Q: A tryptophan sits on a strand at the binding site of this target, a PadR family transcriptional regulator from Actinomycetes. How do mutants of a 91-residue minibinder fare against it?

The target is: MDETEWSSGWLRAVLPLVSLSILARGEAHGYVILRTLGSLGFGSVKGGTLYPFLARQQELGLVDHRWEIDSPGPARKVFWLTDRGRREFERLASEWRRLNTTVASALSHPTSEMEKK

The starting binder is: GLSPEERRDLIDYLYAFVSDIYYYIRELRPRIRDPRDRRIVNEAFALAARAMVALERGDLATAERLLRRIRRRMRDLSPDQYRIYSRELDD

The predicted pose of the binder on its target:
Amino acid sequence: MDETEWSSGWLRAVLPLVSLSILARGEAHGYVILRTLGSLGFGSVKGGTLYPFLARQQELGLVDHRWEIDSPGPARKVFWLTDRGRREFERLASEWRRLNTTVASALSHPTSEMEKK
Amino acid sequence: GLSPEERRDLIDYLYAFVSDIYYYIRELRPRIRDPRDRRIVNEAFALAARAMVALERGDLATAERLLRRIRRRMRDLSPDQYRIYSRELDD
């Protein structure tokens, strides 16, 4: 498994966007969200980071939940985006696209960008 | 035993599992009126918190032992309360 470890600043900045993007595709158990983050290259995100984050998104009204019985055992928590959460996801995605373009421009060879400017 | 990758996967799975227990009990506690049931869920809540700490430290043996204790304690709940604990809350 290729676990790229991102600095905490980067993870903190992108975790809201990426986690909400997973829920934008459908409801999911927390373990499924965590596993999906790993497959996307965010394997350094652990449960101790993800679950408090999801709890906060619930407090903010961006994510809701229900309890589901899965075979024998205690209830499991299923998360989904609220309407407000979907709007916030779309806002963050739009902001990220602009940020990504701006940073990419700044990181490309300044000589060619400076000649144009 | 487990490869380092398999161990990490198990820790992540158990953390998710214990976290669900922790937050479910947190929601349940305000609704419990029976003093015996309240004592049981308070104990399970503390055990769940301890299990999450153990998992953050990679201590699977402690976490699994604490999970077994949680399971045993929750079985001591009154039948109605155990049913709520073990069932989906989606109405």
């Amino acid at each position: 498994m290729d676990e790229t470890e991102w600095s905490s600043g980067w993870l903190r900045a992108v975790l809201p966007l990426v986690s909400l993007s997973i829920l934008a595709r459908g409801e999911a158990h927390g373990y499924v969200i965590l596993r999906t983050l790993g497959s996307l290259g965010f394997g350094s995100v652990k449960g101790g980071t993800l679950y408090p984050f999801l709890a906060r998104q619930q407090e903010l009204g961006l994510v809701d939940h229900r309890w589901e019985i899965d075979s024998p055992g205690p209830a499991r928590k299923v998360f989904w985006l609220t309407d407000r959460g979907r709007r916030e996801f779309e806002r963050l995605a739009s902001e990220w696209r602009r940020l990504n373009t701006t940073v990419a421009s700044a990181l490309s060879h300044p000589t060619s960008e400076m000649e144009k400017k | 035993g487990l490869s380092p990758e398999e161990r990490r996967d198990l820790i992540d799975y158990l953390y998710a599992f214990v976290s669900d227990i922790y937050y479910y009990i947190r929601e349940l506690r305000p609704r419990i009126r029976d003093p015996r049931d309240r004592r049981i869920v308070n104990e399970a809540f503390a055990l769940a918190a301890r299990a999450m700490v153990a998992l953050e430290r990679g201590d699977l043996a402690t976490a699994e032992r604490l999970l077994r204790r949680i399971r045993r304690r929750m079985r001591d709940l009154s039948p109605d309360q155990y049913r709520i604990y073990s069932r989906e809350l989606d109405d």

A: Every structure and binding change here is a computed prediction, not an observation. Each mutant is built on the current lead, initially the starting binder, and compared with it.

Q: Take binder Arg8 to Lys with Arg26 to Ala, both in helix 1. Arg8 forms a salt bridge with target Glu3 but lies near target Lys46, while Arg26 has no lasting contact. Better binder, worse, or equivalent?

A: Much worse, by prediction. No reliable pose emerges. Lysine keeps the positive charge, so the contacts don't explain a loss this large.

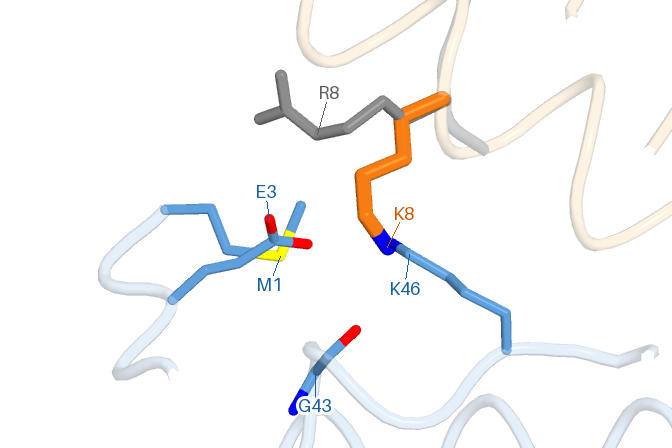
Arg8 to Lys is overlaid on the earlier pose near target Glu3 and Lys46, with the old side chain gray, the new one orange and target residues blue. Dashes in these pictures mark polar contacts in a single prediction; the text goes by what most predictions agree on, which may be fewer bonds.

Q: Binder Phe17, in helix 1, rests on target Pro74, and binder Arg87, in helix 4, on target Ile69. With Phe17 to Met and Arg87 to Val, which way would binding move?

A: Downward, the prediction says, and the placement becomes uncertain. Packing against that target loop may suffer, though neither replacement can be blamed alone.

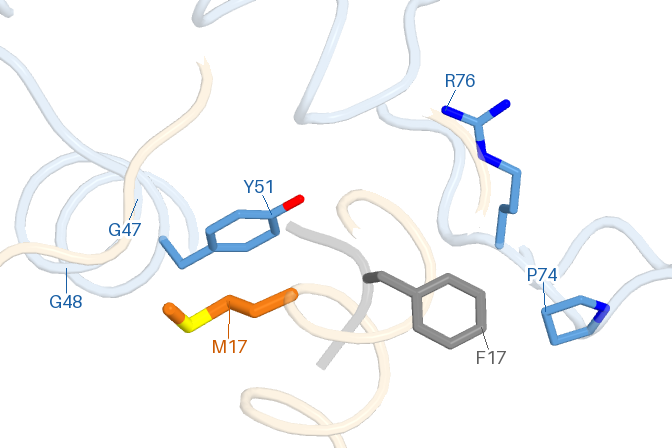
Phe17 to Met is shown with target Tyr51, Pro74 and Arg76.

Q: I'm tempted to skip Asp20 to Tyr with Glu56 to Leu. Binder Asp20, in helix 1, touches target Trp67, Arg76 and Lys77, pairing with the arginine's charge and hydrogen bonding to the lysine's backbone. Binder Glu56, in helix 2, grazes target Gly48. Would I miss a better binder?

A: No, predicted binding falls steeply, with no dependable pose. A bulky, neutral ring probably cannot reproduce the aspartate's polar bonds, although Leu56 may contribute.

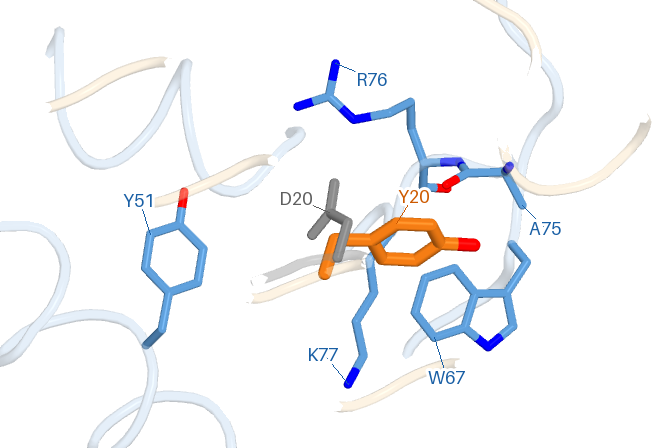
Asp20 to Tyr is overlaid on the earlier pose beside target Trp67, Arg76 and Lys77.

Q: Binder Tyr13, in helix 1, lies against target Tyr31, and binder Glu88, in helix 4, against target Trp67 and Glu68. Will the target be held less tightly after Tyr13 to Ala with Glu88 to Trp?

A: Yes, far less tightly in the model, which cannot place the binder confidently. Lost aromatic packing at 13, crowding at 88, or both could be responsible.

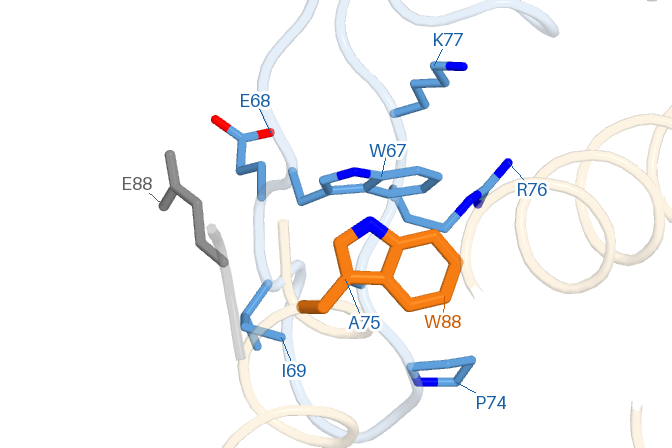
Glu88 to Trp is overlaid on the earlier pose near target Trp67 and Glu68.

Q: Binder Arg8 still sits near target Glu3 and Lys46, and Tyr23, further along helix 1, leans on target Trp67. Does Arg8 to Glu with Tyr23 to Asp give better affinity?

A: Yes, better predicted affinity, and this becomes the current lead. Glu8 forms a salt bridge with target Lys46, while Asp23 keeps the Trp67 contact and pairs with target Lys77. Matching lysines with acids likely helps, though the credit cannot be divided.

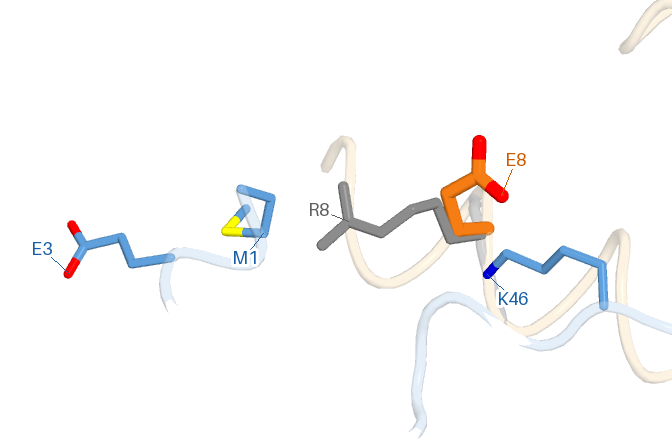
Arg8 to Glu is shown with target Glu3 and Lys46.

Q: Evaluate Ala16 to Asp with Asp23 to Tyr. Binder Ala16, in helix 1, nestles against target Tyr31 and Tyr51, and Asp23 has those Trp67 and Lys77 contacts. Better, worse, or equivalent?

A: Far worse, as computed, and without a trustworthy pose. Burying a charge against aromatic rings is probably costly, and tyrosine at 23 cannot keep the salt bridge.

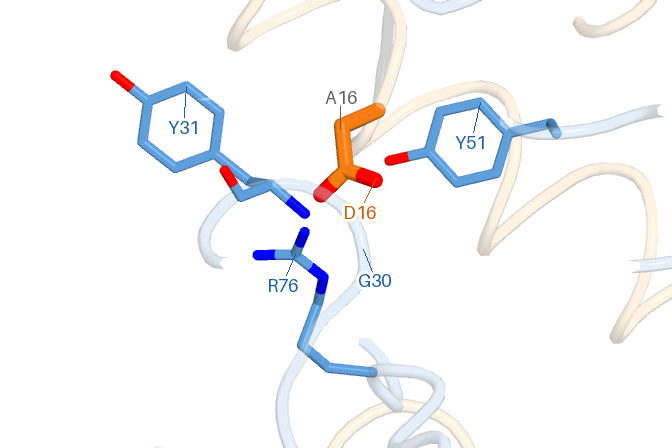
Ala16 to Asp is overlaid on the earlier pose beside target Tyr31 and Tyr51.

Q: Suppose the lead acquires Asp20 to Pro and Asp23 to Tyr. These aspartates pair with target Arg76 and Lys77, respectively. Where would binding go?

A: Sharply downward, by prediction. No clear pose results. Both acids disappear, and proline, lacking a backbone amide hydrogen, may also distort helix 1.

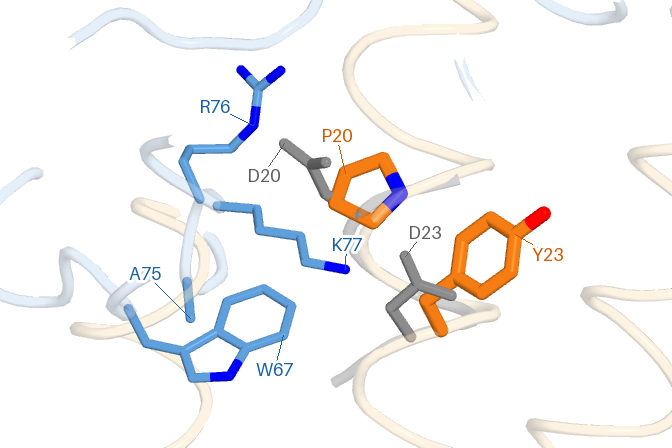
Asp20 to Pro and Asp23 to Tyr are overlaid on the earlier pose near target Trp67, Arg76 and Lys77.

Q: Binder Tyr15, in helix 1, covers target Gly47, Gly48 and Tyr51, while binder Tyr85, in helix 4, makes no consistent contact. If I drop Tyr15 to Leu with Tyr85 to Leu, do I miss a better binder?

A: No, drop it, since modelled binding declines greatly and the pose is uncertain. Glycines leave an exposed helix surface that a flat ring may cover better than leucine. Replacing Tyr85 could also disturb the binder's own packing.

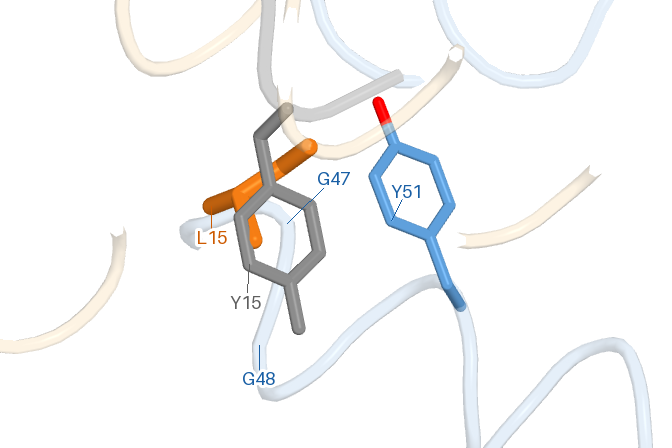
Tyr15 to Leu is shown with target Gly47, Gly48 and Tyr51.

Q: Binder Asp12, in helix 1, touches target Leu34 and pairs with Lys46, while binder Asp20 holds target Arg76 and Lys77. Is binding looser after Asp12 to Tyr with Asp20 to Tyr?

A: Yes, it is expected to be much looser, with no convincing placement. Both replacements remove an acid facing a basic target residue, which plausibly accounts for it.

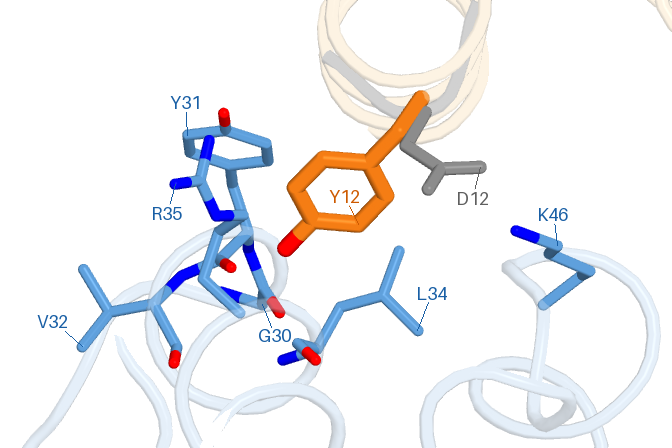
Asp12 to Tyr is overlaid on the earlier pose near target Tyr31, Leu34 and Lys46.

Q: Binder Ser19, in helix 1, only brushes target Tyr51. Does Ser19 to Ala improve on the lead's affinity?

A: Yes, predicted affinity is far better, making this the current lead. Ala19 packs against Tyr51, and hydrogen bonds appear from binder Asp9 to target Tyr31 and from binder Asp20 to Tyr51. Alanine favors a helix and has no hydroxyl to strip of water, so it probably seats better on the ring.

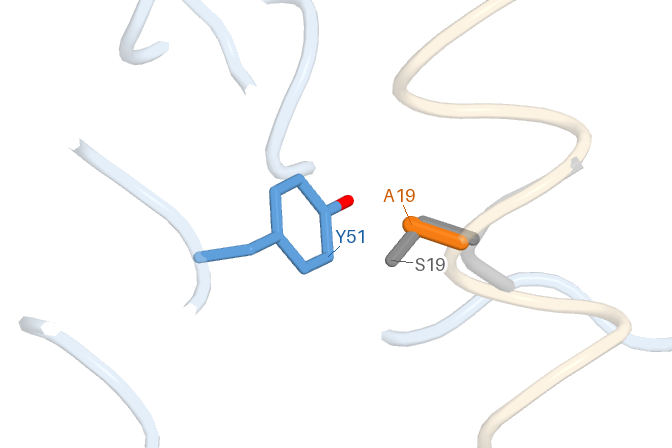
Ser19 to Ala is shown with target Tyr51.

Q: Binder Asp20 now bonds to target Tyr51, Arg76 and Lys77, and binder Tyr85 touches target Pro74. How does Asp20 to Met with Tyr85 to Thr rate: better, worse, or equivalent?

A: Much worse in the prediction, with no credible pose. Methionine cannot supply the carboxylate's bonds. That fits the other Asp20 mutants, though each carries a second replacement.

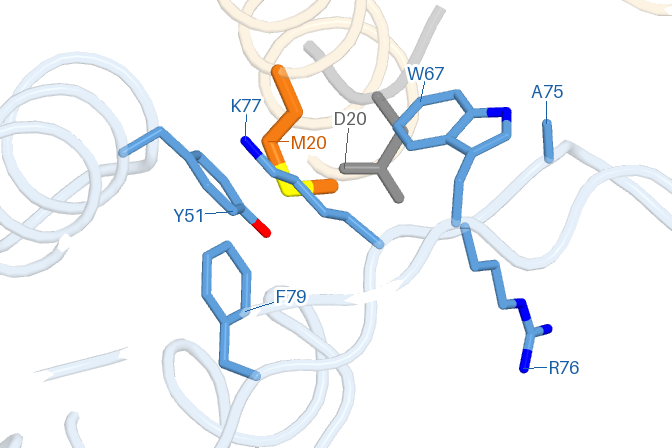
Asp20 to Met is shown with target Tyr51, Arg76 and Lys77.

Q: Binder Phe17 lies against target Pro74 and Arg76 in this lead. Which direction would Phe17 to Arg move binding?

A: Probably nowhere. Predicted binding stays flat, and the lead keeps Phe17. Arginine only skims Pro74, suggesting that close packing here contributes little.

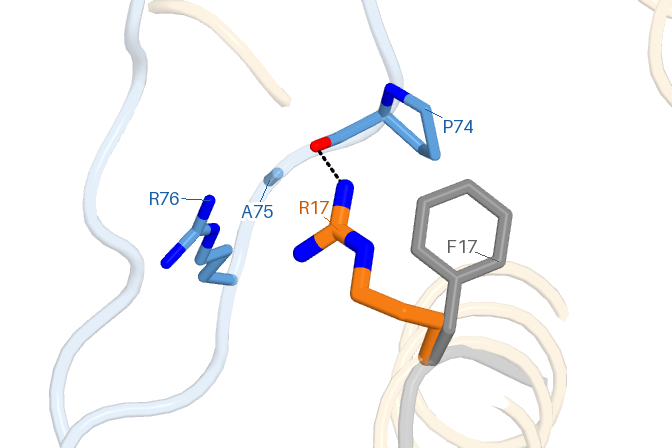
Phe17 to Arg is shown with target Pro74, Ala75 and Arg76.

Q: I'm inclined to leave out Tyr24 to Phe with Glu88 to Ile. Binder Tyr24, in helix 1, contacts target Trp67 and Ala75, while Glu88 now has no stable target contact. Would I miss a better binder?

A: Yes, keep it. It is predicted to bind better and becomes the current lead. Phe24 and Ile88 both meet Trp67, and Ile88 also reaches Ala75, probably giving the tryptophan a more nonpolar surround. Binder Arg87 gains a backbone-to-backbone hydrogen bond with Ala75. Binder Asp20 trades its bond to target Tyr51 and packing against Arg76 for a bond to target His29 and packing against Trp67.

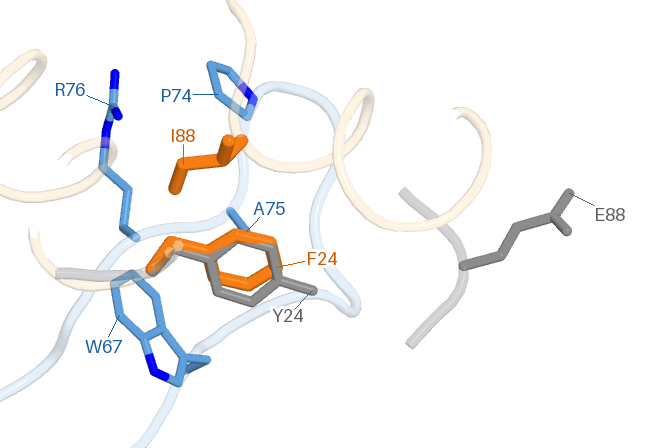
Glu88 to Ile and Tyr24 to Phe are shown near target Trp67 and Ala75, with the old binder overlaid on the new pose.

Q: With binder Phe24 resting on target Trp67, will Phe24 to Tyr alone loosen the grip?

A: Yes, computed binding is weaker, so Phe24 stays. Tyrosine touches target Ala75 as well as Trp67, and binder Asp20 switches from target His29 back to Tyr51. This isolates the hydroxyl as unfavorable when Ile88 is present, perhaps because it intrudes on a nonpolar patch.

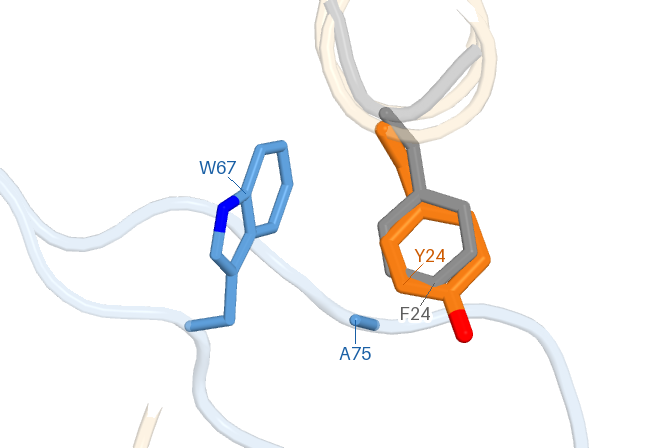
Phe24 to Tyr is shown with target Trp67 and Ala75.

Q: Binder Glu27, in helix 1, hydrogen bonds to target His65 and Trp67 and lies against the latter. Does Glu27 to Asp give better affinity?

A: No, poorer predicted affinity. Asp27 scarcely reaches either residue. The charge is unchanged, so the likely cause is a side chain one carbon too short.

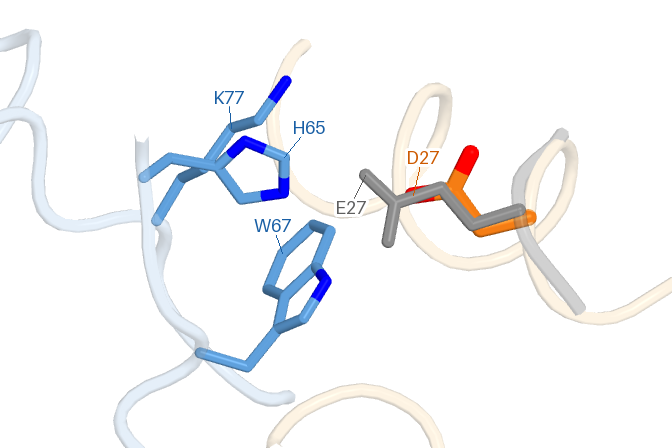
Glu27 to Asp is shown with target His65 and Trp67.

Q: Consider Ala16 to Ile, where the binder's methyl group meets target Tyr31 and Tyr51. Better, worse, or equivalent?

A: Worse, as modelled. Ile16 adds target Gly30 and Leu34 to its contacts, but binder Asp12, Tyr15 and Asp23 lose packing against target Tyr31, Tyr51 and Lys77, respectively. The larger side chain seems to wedge the helix away.

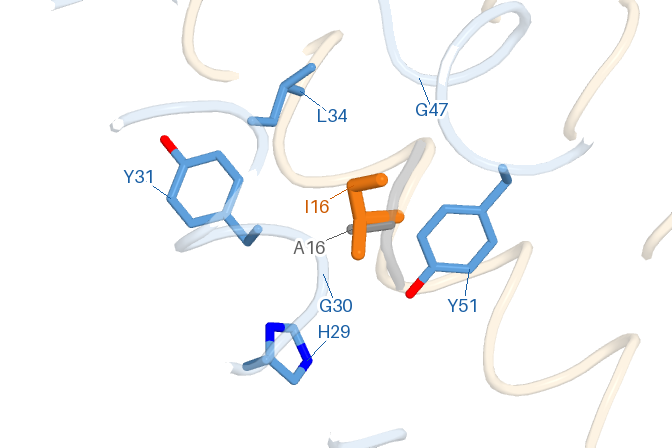
Ala16 to Ile is shown with target Gly30, Tyr31, Leu34 and Tyr51.

Q: Binder Phe17 still touches target Pro74. If the lead takes Phe17 to Trp, which way would binding move?

A: It is expected to stay about level, so the lead is unchanged. Trp17 rests on the same proline, and its larger ring finds no additional partner.

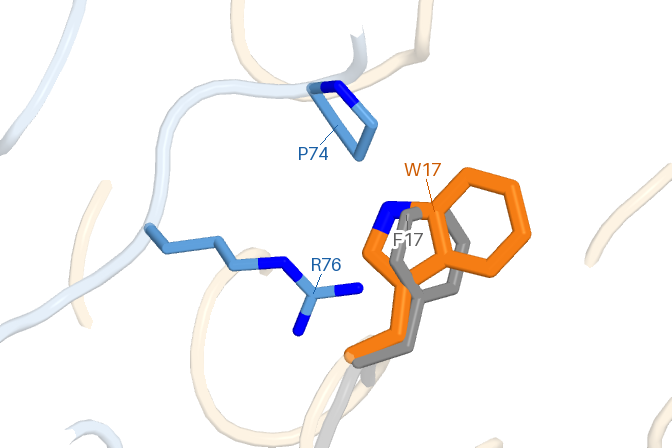
Phe17 to Trp is shown with target Pro74 and Arg76.

Q: Which design comes out best overall?

A: The one carrying Arg8 to Glu, Ser19 to Ala, Tyr23 to Asp, Tyr24 to Phe and Glu88 to Ile. It has a confidently modelled interface and is predicted to bind far better than the start.

Its sequence is: GLSPEEREDLIDYLYAFVADIYDFIRELRPRIRDPRDRRIVNEAFALAARAMVALERGDLATAERLLRRIRRRMRDLSPDQYRIYSRILDD

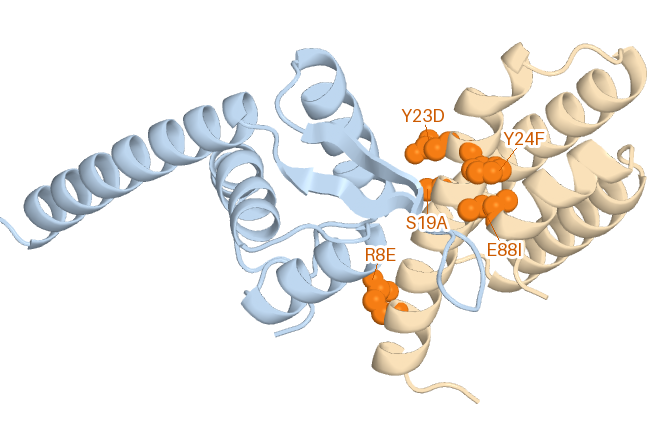
The whole final complex shows the target in pale blue and the binder in pale orange, with side chains that differ from the start as orange spheres.

Q: So what does this target want from a binder?

A: The predictions favor an acidic helix 1 with closely fitted nonpolar contacts. Binder Glu8 and Asp12 face target Lys46, binder Asp23 pairs with target Lys77, and binder Asp20 bonds to target His29 and the Lys77 backbone. Against target Tyr31, Tyr51 and the neighboring glycines, they favor small alanines at binder positions 16 and 19, alongside tyrosines at 13 and 15. Around target Trp67, they favor nonpolar Phe24 and Ile88, plus the full reach of Glu27. Binder position 17 is comparatively tolerant.

They argue against bulk at 16, hydroxyls at 19 and 24, and a shorter acid at 27. Less certainly, because those replacements come in pairs, they also argue against a positive charge at 8, an acid at 16, and giving up the interface aspartates or the tyrosines at 13 and 15.